# Design review: an antibody Fv against oxidoreductase ylbE

The binder covered an exposed strand of oxidoreductase ylbE from Candidatus Burkholderia verschuerenii, together with the helix and loops beside it. All structures and outcomes here were computed, and none was measured in an experiment.

Target sequence: MSSMKVLLIGAHGRTGRLIARRLHEQAVPFRALLRKSAHKSEFAAMGAEIVLGDLTHDFSHAFDDITHVVYAAGSAETEGVLQEREIDRDAVMRTADYAKRRRVHQLIVVSALSAYHPERNPLSLRH

Starting design: VH: EVQLQESGAELMKPGASVKISCKATGYTLYHYFFEWIKQRPGHSLEWIGEIDPGYGETYYNEKVKGKVTFTADASSNTAYMQLSSLTSEDSAVYYCARSITYLLYWGQGTTLTVSS VL: DIELTQSPATLSVTPGDSVSLSCRASQSVSTNLHWYQQKSHESPRLLIKYATTLESGIPSRFSGSGSGTDFTLSINSVETEDFGVYFCQQGSSYPYTFGGGTKLDIK

Backbone model:
Amino acid sequence: MSSMKVLLIGAHGRTGRLIARRLHEQAVPFRALLRKSAHKSEFAAMGAEIVLGDLTHDFSHAFDDITHVVYAAGSAETEGVLQEREIDRDAVMRTADYAKRRRVHQLIVVSALSAYHPERNPLSLRH
Amino acid sequence: EVQLQESGAELMKPGASVKISCKATGYTLYHYFFEWIKQRPGHSLEWIGEIDPGYGETYYNEKVKGKVTFTADASSNTAYMQLSSLTSEDSAVYYCARSITYLLYWGQGTTLTVSS
Amino acid sequence: DIELTQSPATLSVTPGDSVSLSCRASQSVSTNLHWYQQKSHESPRLLIKYATTLESGIPSRFSGSGSGTDFTLSINSVETEDFGVYFCQQGSSYPYTFGGGTKLDIK
Repeated sequence: MSSMKVLLIGAHGRTGRLIARRLHEQAVPFRALLRKSAHKSEFAAMGAEIVLGDLTHDFSHAFDDITHVVYAAGSAETEGVLQEREIDRDAVMRTADYAKRRRVHQLIVVSALSAYHPERNPLSLRH
Repeated sequence: EVQLQESGAELMKPGASVKISCKATGYTLYHYFFEWIKQRPGHSLEWIGEIDPGYGETYYNEKVKGKVTFTADASSNTAYMQLSSLTSEDSAVYYCARSITYLLYWGQGTTLTVSS
Repeated sequence: DIELTQSPATLSVTPGDSVSLSCRASQSVSTNLHWYQQKSHESPRLLIKYATTLESGIPSRFSGSGSGTDFTLSINSVETEDFGVYFCQQGSSYPYTFGGGTKLDIK
């Protein structure tokens, strides 16, 4: 437990917020990758480390000292399904590559697209 | 290797303005929040505020609103703090620091002396 | 603003002694409380993050405990390089704040 550090990608989405709250409730240390500072105080209050990044660019800095990665980006907010599908694939592949290079113990992919296309979520946890 | 290099010591007159720089090496400035901290001689550390250097969004301690302005330049990987309308109460060491809510990397400090 | 109160203000000890430094928050900061050491004419150095997690490269004689409002930094068997001022800092909510510091002096 105390050696575990979770990277939460997609923290500001609906699913991501639920995961963040659960991590906080279970006293699991975690880092949130945020695109903008607008959500910082919400996650800081949960004890999260906060780093900034855009999934369409290099975000490998988020993986420093991380043991587990939870990818929850691309939750359906109504109008963005097609864009989320393309970004999710490239972003998920980058995430897997960074996780492999940093020898992350486990990568879990959970997204709204996974709920619509379950064959595209090979490592999902119970949610 | 991550380093934050601040600009050199400043001796200023009351009423002047000064701009302190903090150059980051070993990482990309806009990947992290960037903090500024003041320490008067014999006093504790005071958080001045922070900047999101990628978007330029800033958060100032209410105690220093109107006194300080933060900026950042992605091309030079450098953050700046400008202090205006200097008084003797602005005499302090000013630190920059990289943040992910705690402050692992600190600049070496810039000493500002304001005397008439 | 969340006020952090550190005690004692000064602690005089002999190398080899073990000490505990207190930081009390005016309201809960959960575990978002960090400890720094500052030696004369130097920048602060992070020791403990999130109340209990030792930063890489910090000697194991340092440890932290607490959550909510009451936090403790412990130094087991103080060494001569440990003398200086210790600060706690909360990152739970704006404005971020520091404690007033505890000076650890040689007796």

Numbering runs sequentially along each chain, and binder residues are marked heavy or light.

At the start, heavy H31 and I100 made backbone hydrogen bonds with target L52 and I50, respectively, flanked by the rings of heavy Y32 and F33. Heavy E50 formed a salt bridge with target K40, while heavy Y102 and light Y50 met target E49.

## Step 1: heavy Y102->F + light S30->I

This variant's affinity was estimated to be lower than that of the starting design. Heavy Y102 in CDR-H3 had hydrogen-bonded to target E49, and light S30 in CDR-L1 had grazed target H24 and A45. Both mutations removed a hydroxyl, but the variant could not be placed reliably, and neither could be singled out.

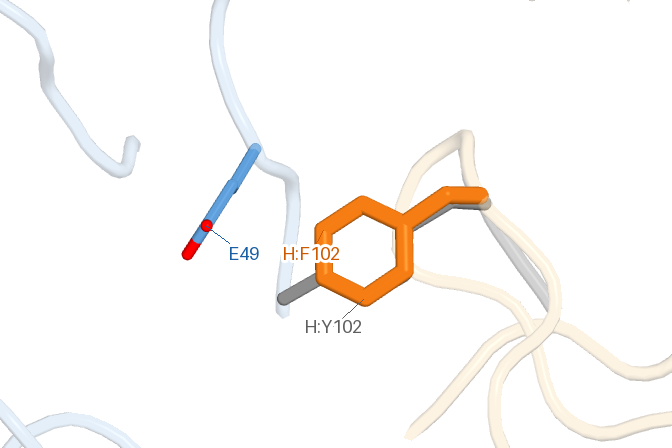
Heavy Y102->F is shown with target E49, with the old side chain gray, the new one orange and the target blue. These views use one predicted model apiece and draw its polar contacts as dashes; some don't hold up in repeat predictions, and the text doesn't count them.

## Step 2: light V29->I

Light V29->I presumably made the binder superior to the running best, and it was carried forward. Neither side chain at this CDR-L1 position kept contact with the target, although heavy D52 now rested against target S37. The extra carbon may have acted indirectly by adjusting the loop's internal packing.

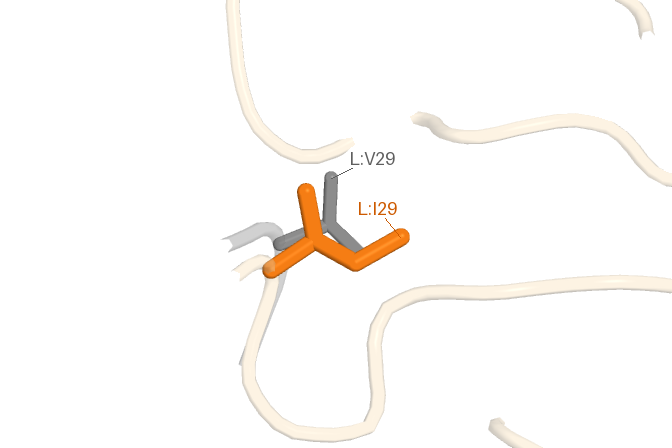
Light V29->I is shown, with no target residue near enough to draw.

## Step 3: light T52->S + light G91->S

With these mutations swapped in, the design ended up a far stronger predicted binder and became the running best. Light position 52 in CDR-L2 stayed off the target, and light position 91 in CDR-L3 only brushed target A44 before and after. Light Y94 gained contact with target S41, while heavy T101 left target I50 and light N32 lost its hydrogen bond to the target A44 backbone. These shifts did not explain so large a gain.

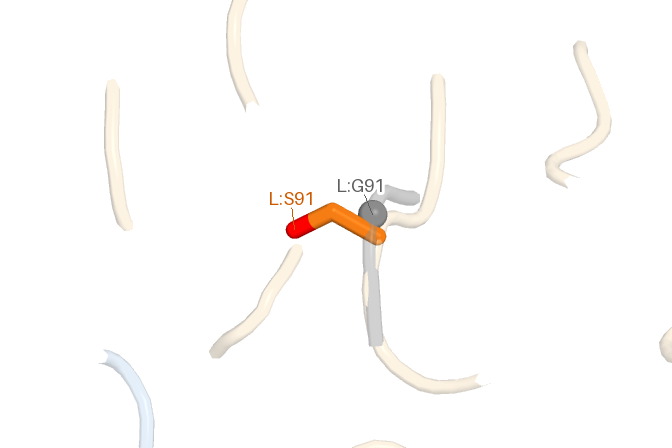
Light G91->S is shown, with no target residue within drawing range.

## Step 4: heavy H31->P + heavy E57->D

This pair was predicted to strongly disfavor complex formation and was dropped. Heavy H31 in CDR-H1 had bonded to the target L52 backbone and to target H61, and heavy E57 in CDR-H2 to target S37. No dependable binding geometry emerged. Proline restricts the backbone and aspartate shortens the reach, so either could have contributed on this evidence.

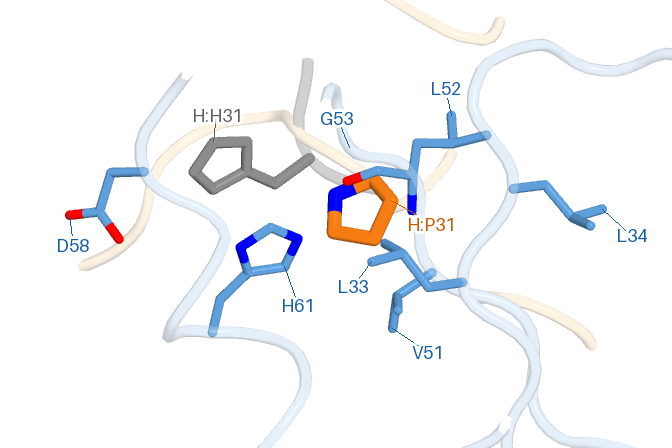
Heavy H31->P is overlaid on the earlier design's pose, with target L33, L34, V51, L52, G53, D58 and H61.

## Step 5: heavy E57->D

With heavy E57->D alone, estimated affinity was close to that of the running best, which was retained. The shorter acid still hydrogen-bonded to target S37, although heavy D52 lost its bond to that residue's backbone and heavy Y55 left target K36. This tolerance pointed to proline as the main liability in step 4.

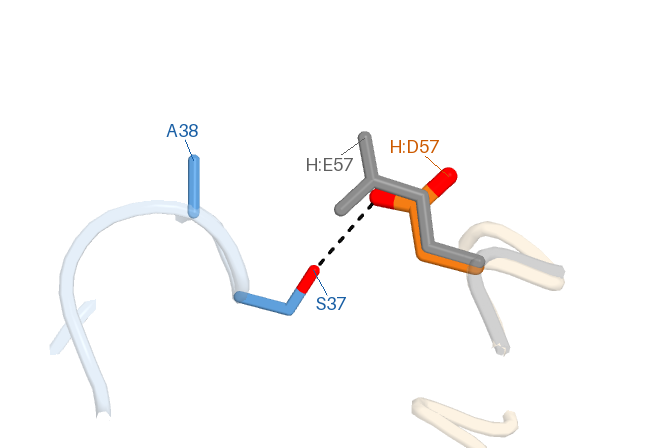
Heavy E57->D is shown with target S37 and A38.

## Step 6: heavy Y102->I + light Y96->T

In predicted binding, this pair was inferior to the running best and was not kept. Heavy I102 only skimmed target E49, where tyrosine had supplied both a hydrogen bond and a ring to lean on. Light T96 in CDR-L3 gave up faint contacts with target K40 and A44. Heavy T101 traded contact with target A44 for a bond to the target A48 backbone, and heavy D52 lost its bond to target S37. The cost could not be assigned to one mutation.

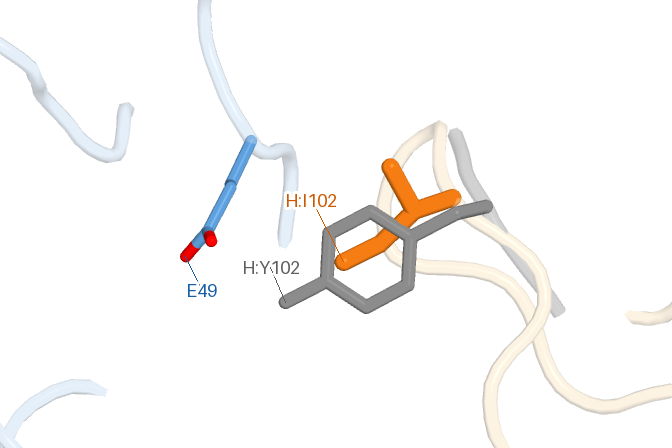
Heavy Y102->I is shown with target E49.

## Step 7: heavy D52->Y + heavy Y102->G

Swapping in this pair produced a far weaker predicted binder, which was discarded. Heavy D52 in CDR-H2 had fitted against target S37 and L52, and heavy Y102 against target E49. The variant's placement was uncertain. A bulky ring may have crowded the first site, or glycine may have loosened CDR-H3.

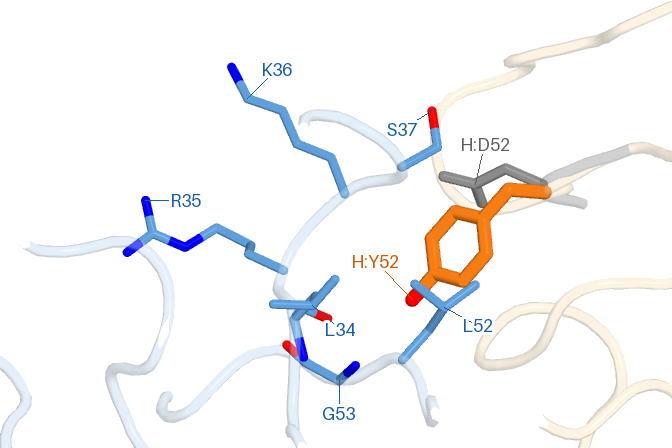
Heavy D52->Y is overlaid on the earlier design's pose, with target L34, R35, K36, S37, L52 and G53.

## Step 8: heavy H31->V

Heavy H31->V was computed to disfavor complex formation by a wide margin, so histidine stayed. It had held the target L52 backbone while bonding to and lying against target H61, whereas valine yielded no trustworthy complex. Valine's side chain cannot hydrogen-bond and branches next to the backbone, so it plausibly disturbed both interactions.

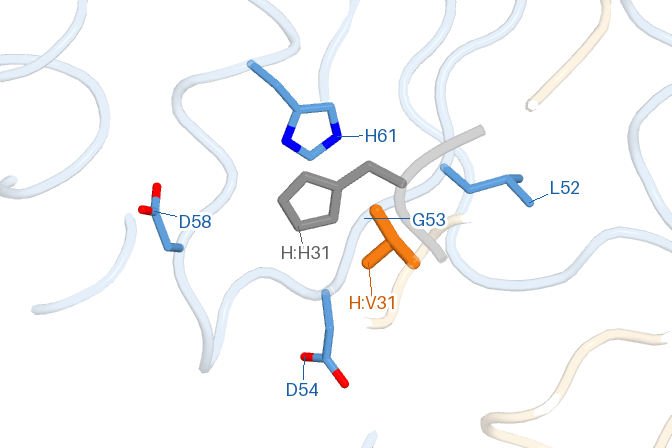
Heavy H31->V is shown with target L52, G53, D54, D58 and H61.

## Step 9: light Y96->N

This variant's affinity was estimated to be near that of the running best, and it was not adopted. Asparagine lost the tyrosine's marginal contacts with target K40 and A44. Heavy T101 moved from target A44 to I50, and light Y94 left target S41. The ring at light position 96 appeared to contribute little.

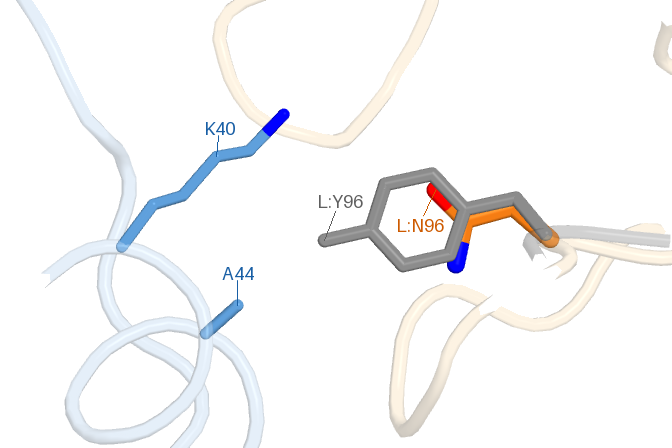
Light Y96->N is shown with target K40 and A44.

## Step 10: heavy Y102->W + light Y94->N

For binding the target, this pair was predicted to be far inferior to the running best, and it was dropped. The heavy tyrosine had engaged target E49 and the light one target S41, but their replacements could not be positioned with confidence. Since the S41 contact had been dispensable in step 9, tryptophan's bulk was a reasonable suspect, though it was not tested alone.

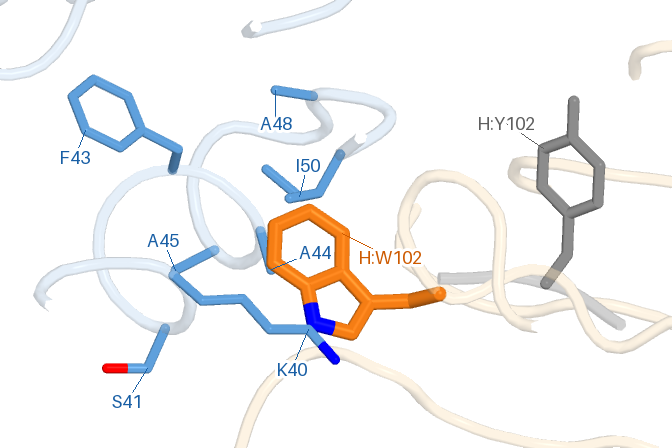
Heavy Y102->W is overlaid on the earlier design's pose, with target K40, S41, F43, A44, A45, A48 and I50.

## Step 11: heavy D52->N + light T31->R

With this pair in place, the design ended up a stronger predicted binder and became the running best. Heavy N52 stayed against target L52 but bonded to the backbone of target R35 instead of S37. Heavy Y55 gained contact with target R35, and heavy E57 with target K36 and the S37 backbone. Light R31 in CDR-L1 just reached target A27, where threonine had made no lasting contact.

Unlike aspartate, asparagine can donate a side-chain hydrogen bond, which may have seated CDR-H2 better on this loop. The gain nevertheless belonged to the pair.

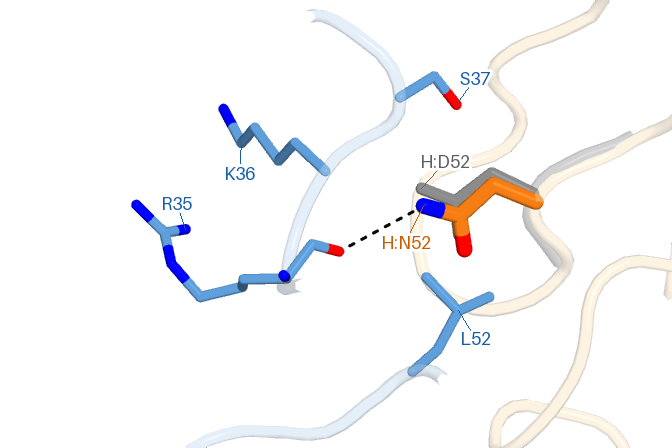
Heavy D52->N is shown with target R35, K36, S37 and L52.

## Step 12: light Y96->V

Light Y96->V likely left complex formation unaffected in the prediction and was not kept. Valine fell short of target K40 and A44, which tyrosine had only brushed, again suggesting a permissive position.

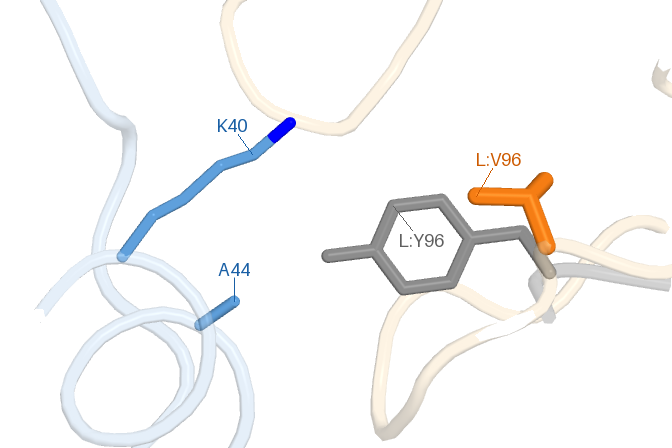
Light Y96->V is shown with target K40 and A44.

## Step 13: light S92->G

Estimated affinity for this variant was close to that of the running best, which stood. Serine in CDR-L3 had grazed target S41 and A45, and glycine grazed only A45. The hydroxyl apparently added little at this edge of the interface.

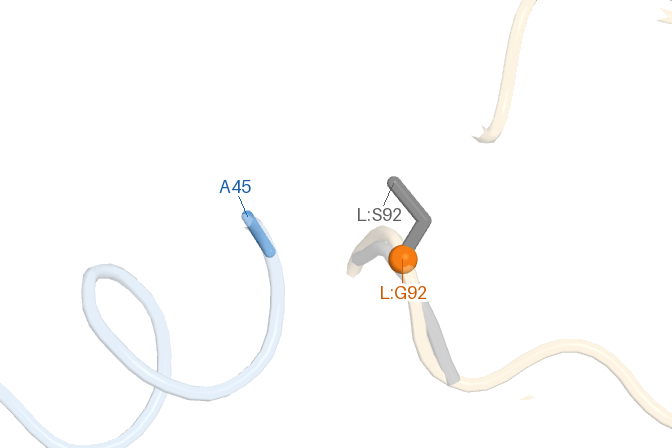
Light S92->G is shown with target A45.

## Step 14: heavy F33->L

Heavy F33->L left modelled binding on par with the running best and was not carried forward. Leucine in CDR-H1 lost target S37 but still covered target K40, I50 and L52. Heavy E57 gained a bond to the target A38 backbone, and light Y96 settled against target K40. Hydrophobic bulk seemed to matter more here than aromaticity.

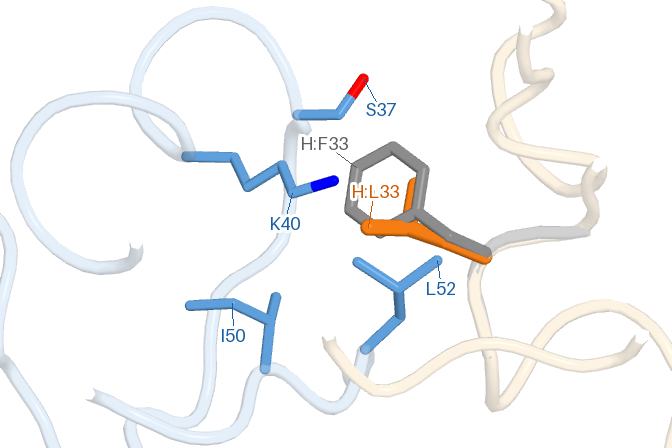
Heavy F33->L is shown with target S37, K40, I50 and L52.

## Step 15: light Y96->F

With light Y96->F swapped in, the design was expected to bind much like the running best, so tyrosine stayed. Phenylalanine kept a glancing contact with target K40 but not A44, while heavy T101 reached target I50 and light Y94 reached target K40. The starting design's hydrogen bond from light Y96 to target K40 was already gone, probably leaving the hydroxyl expendable.

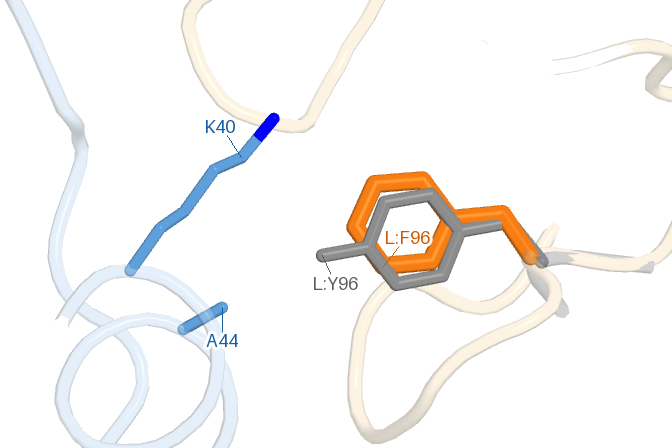
Light Y96->F is shown with target K40 and A44.

## Step 16: heavy H31->N + heavy Y102->L

This pair was predicted to leave complex formation essentially unaffected and was not adopted. Heavy N31 reproduced histidine's interactions with target L52 and H61, suggesting that a polar amide could replace the ring. Heavy L102 had no stable target contact, and heavy T101 gained target I50. The tyrosine's bond to target E49 was thus dispensable in this setting, so its loss alone was a doubtful explanation for the earlier setbacks.

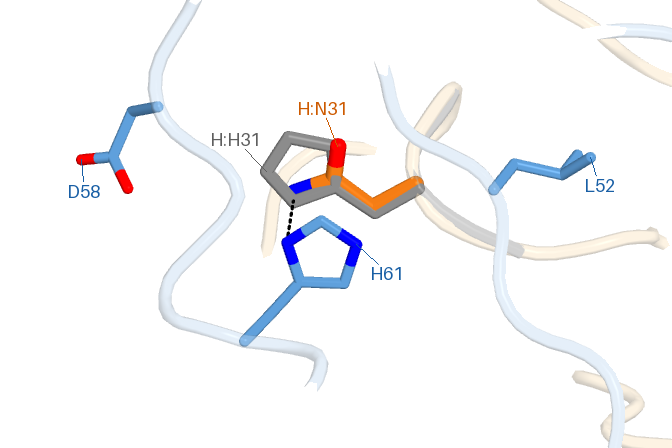
Heavy H31->N is shown with target L52, D58 and H61.

## The final design

The overall best came from step 11 and carried heavy D52->N + light V29->I + light T31->R + light T52->S + light G91->S. It was predicted to bind far better than the start, with a confidently modelled interface.

Final sequence: VH: EVQLQESGAELMKPGASVKISCKATGYTLYHYFFEWIKQRPGHSLEWIGEINPGYGETYYNEKVKGKVTFTADASSNTAYMQLSSLTSEDSAVYYCARSITYLLYWGQGTTLTVSS VL: DIELTQSPATLSVTPGDSVSLSCRASQSISRNLHWYQQKSHESPRLLIKYASTLESGIPSRFSGSGSGTDFTLSINSVETEDFGVYFCQQSSSYPYTFGGGTKLDIK

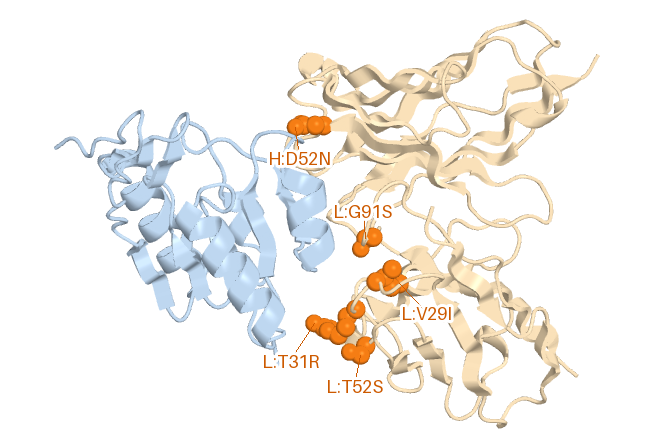
The whole final complex is shown with the target pale blue, the binder pale orange and the side chains that differ from the start as orange spheres.

## What this target wants

The predictions favored a binder that held target I50 and L52 through backbone bonds from heavy positions 100 and 31. Heavy 31 suited histidine or asparagine, both able to bond to target H61. Heavy 33 accepted hydrophobic phenylalanine or leucine, and heavy 57 either acid. A compact polar residue suited heavy 52, with asparagine favored alongside light R31. Heavy Y32, E50 and Y55 and light Y50 also carried the interface but were never varied.

Light positions 92 and 96 tolerated the mutations tried, and the retained light mutations made little direct contact. The predictions argued against valine, and probably proline, at heavy 31. Tyrosine at heavy 52 and phenylalanine, isoleucine, glycine or tryptophan at heavy 102 also merited caution, although each was tested only in a pair.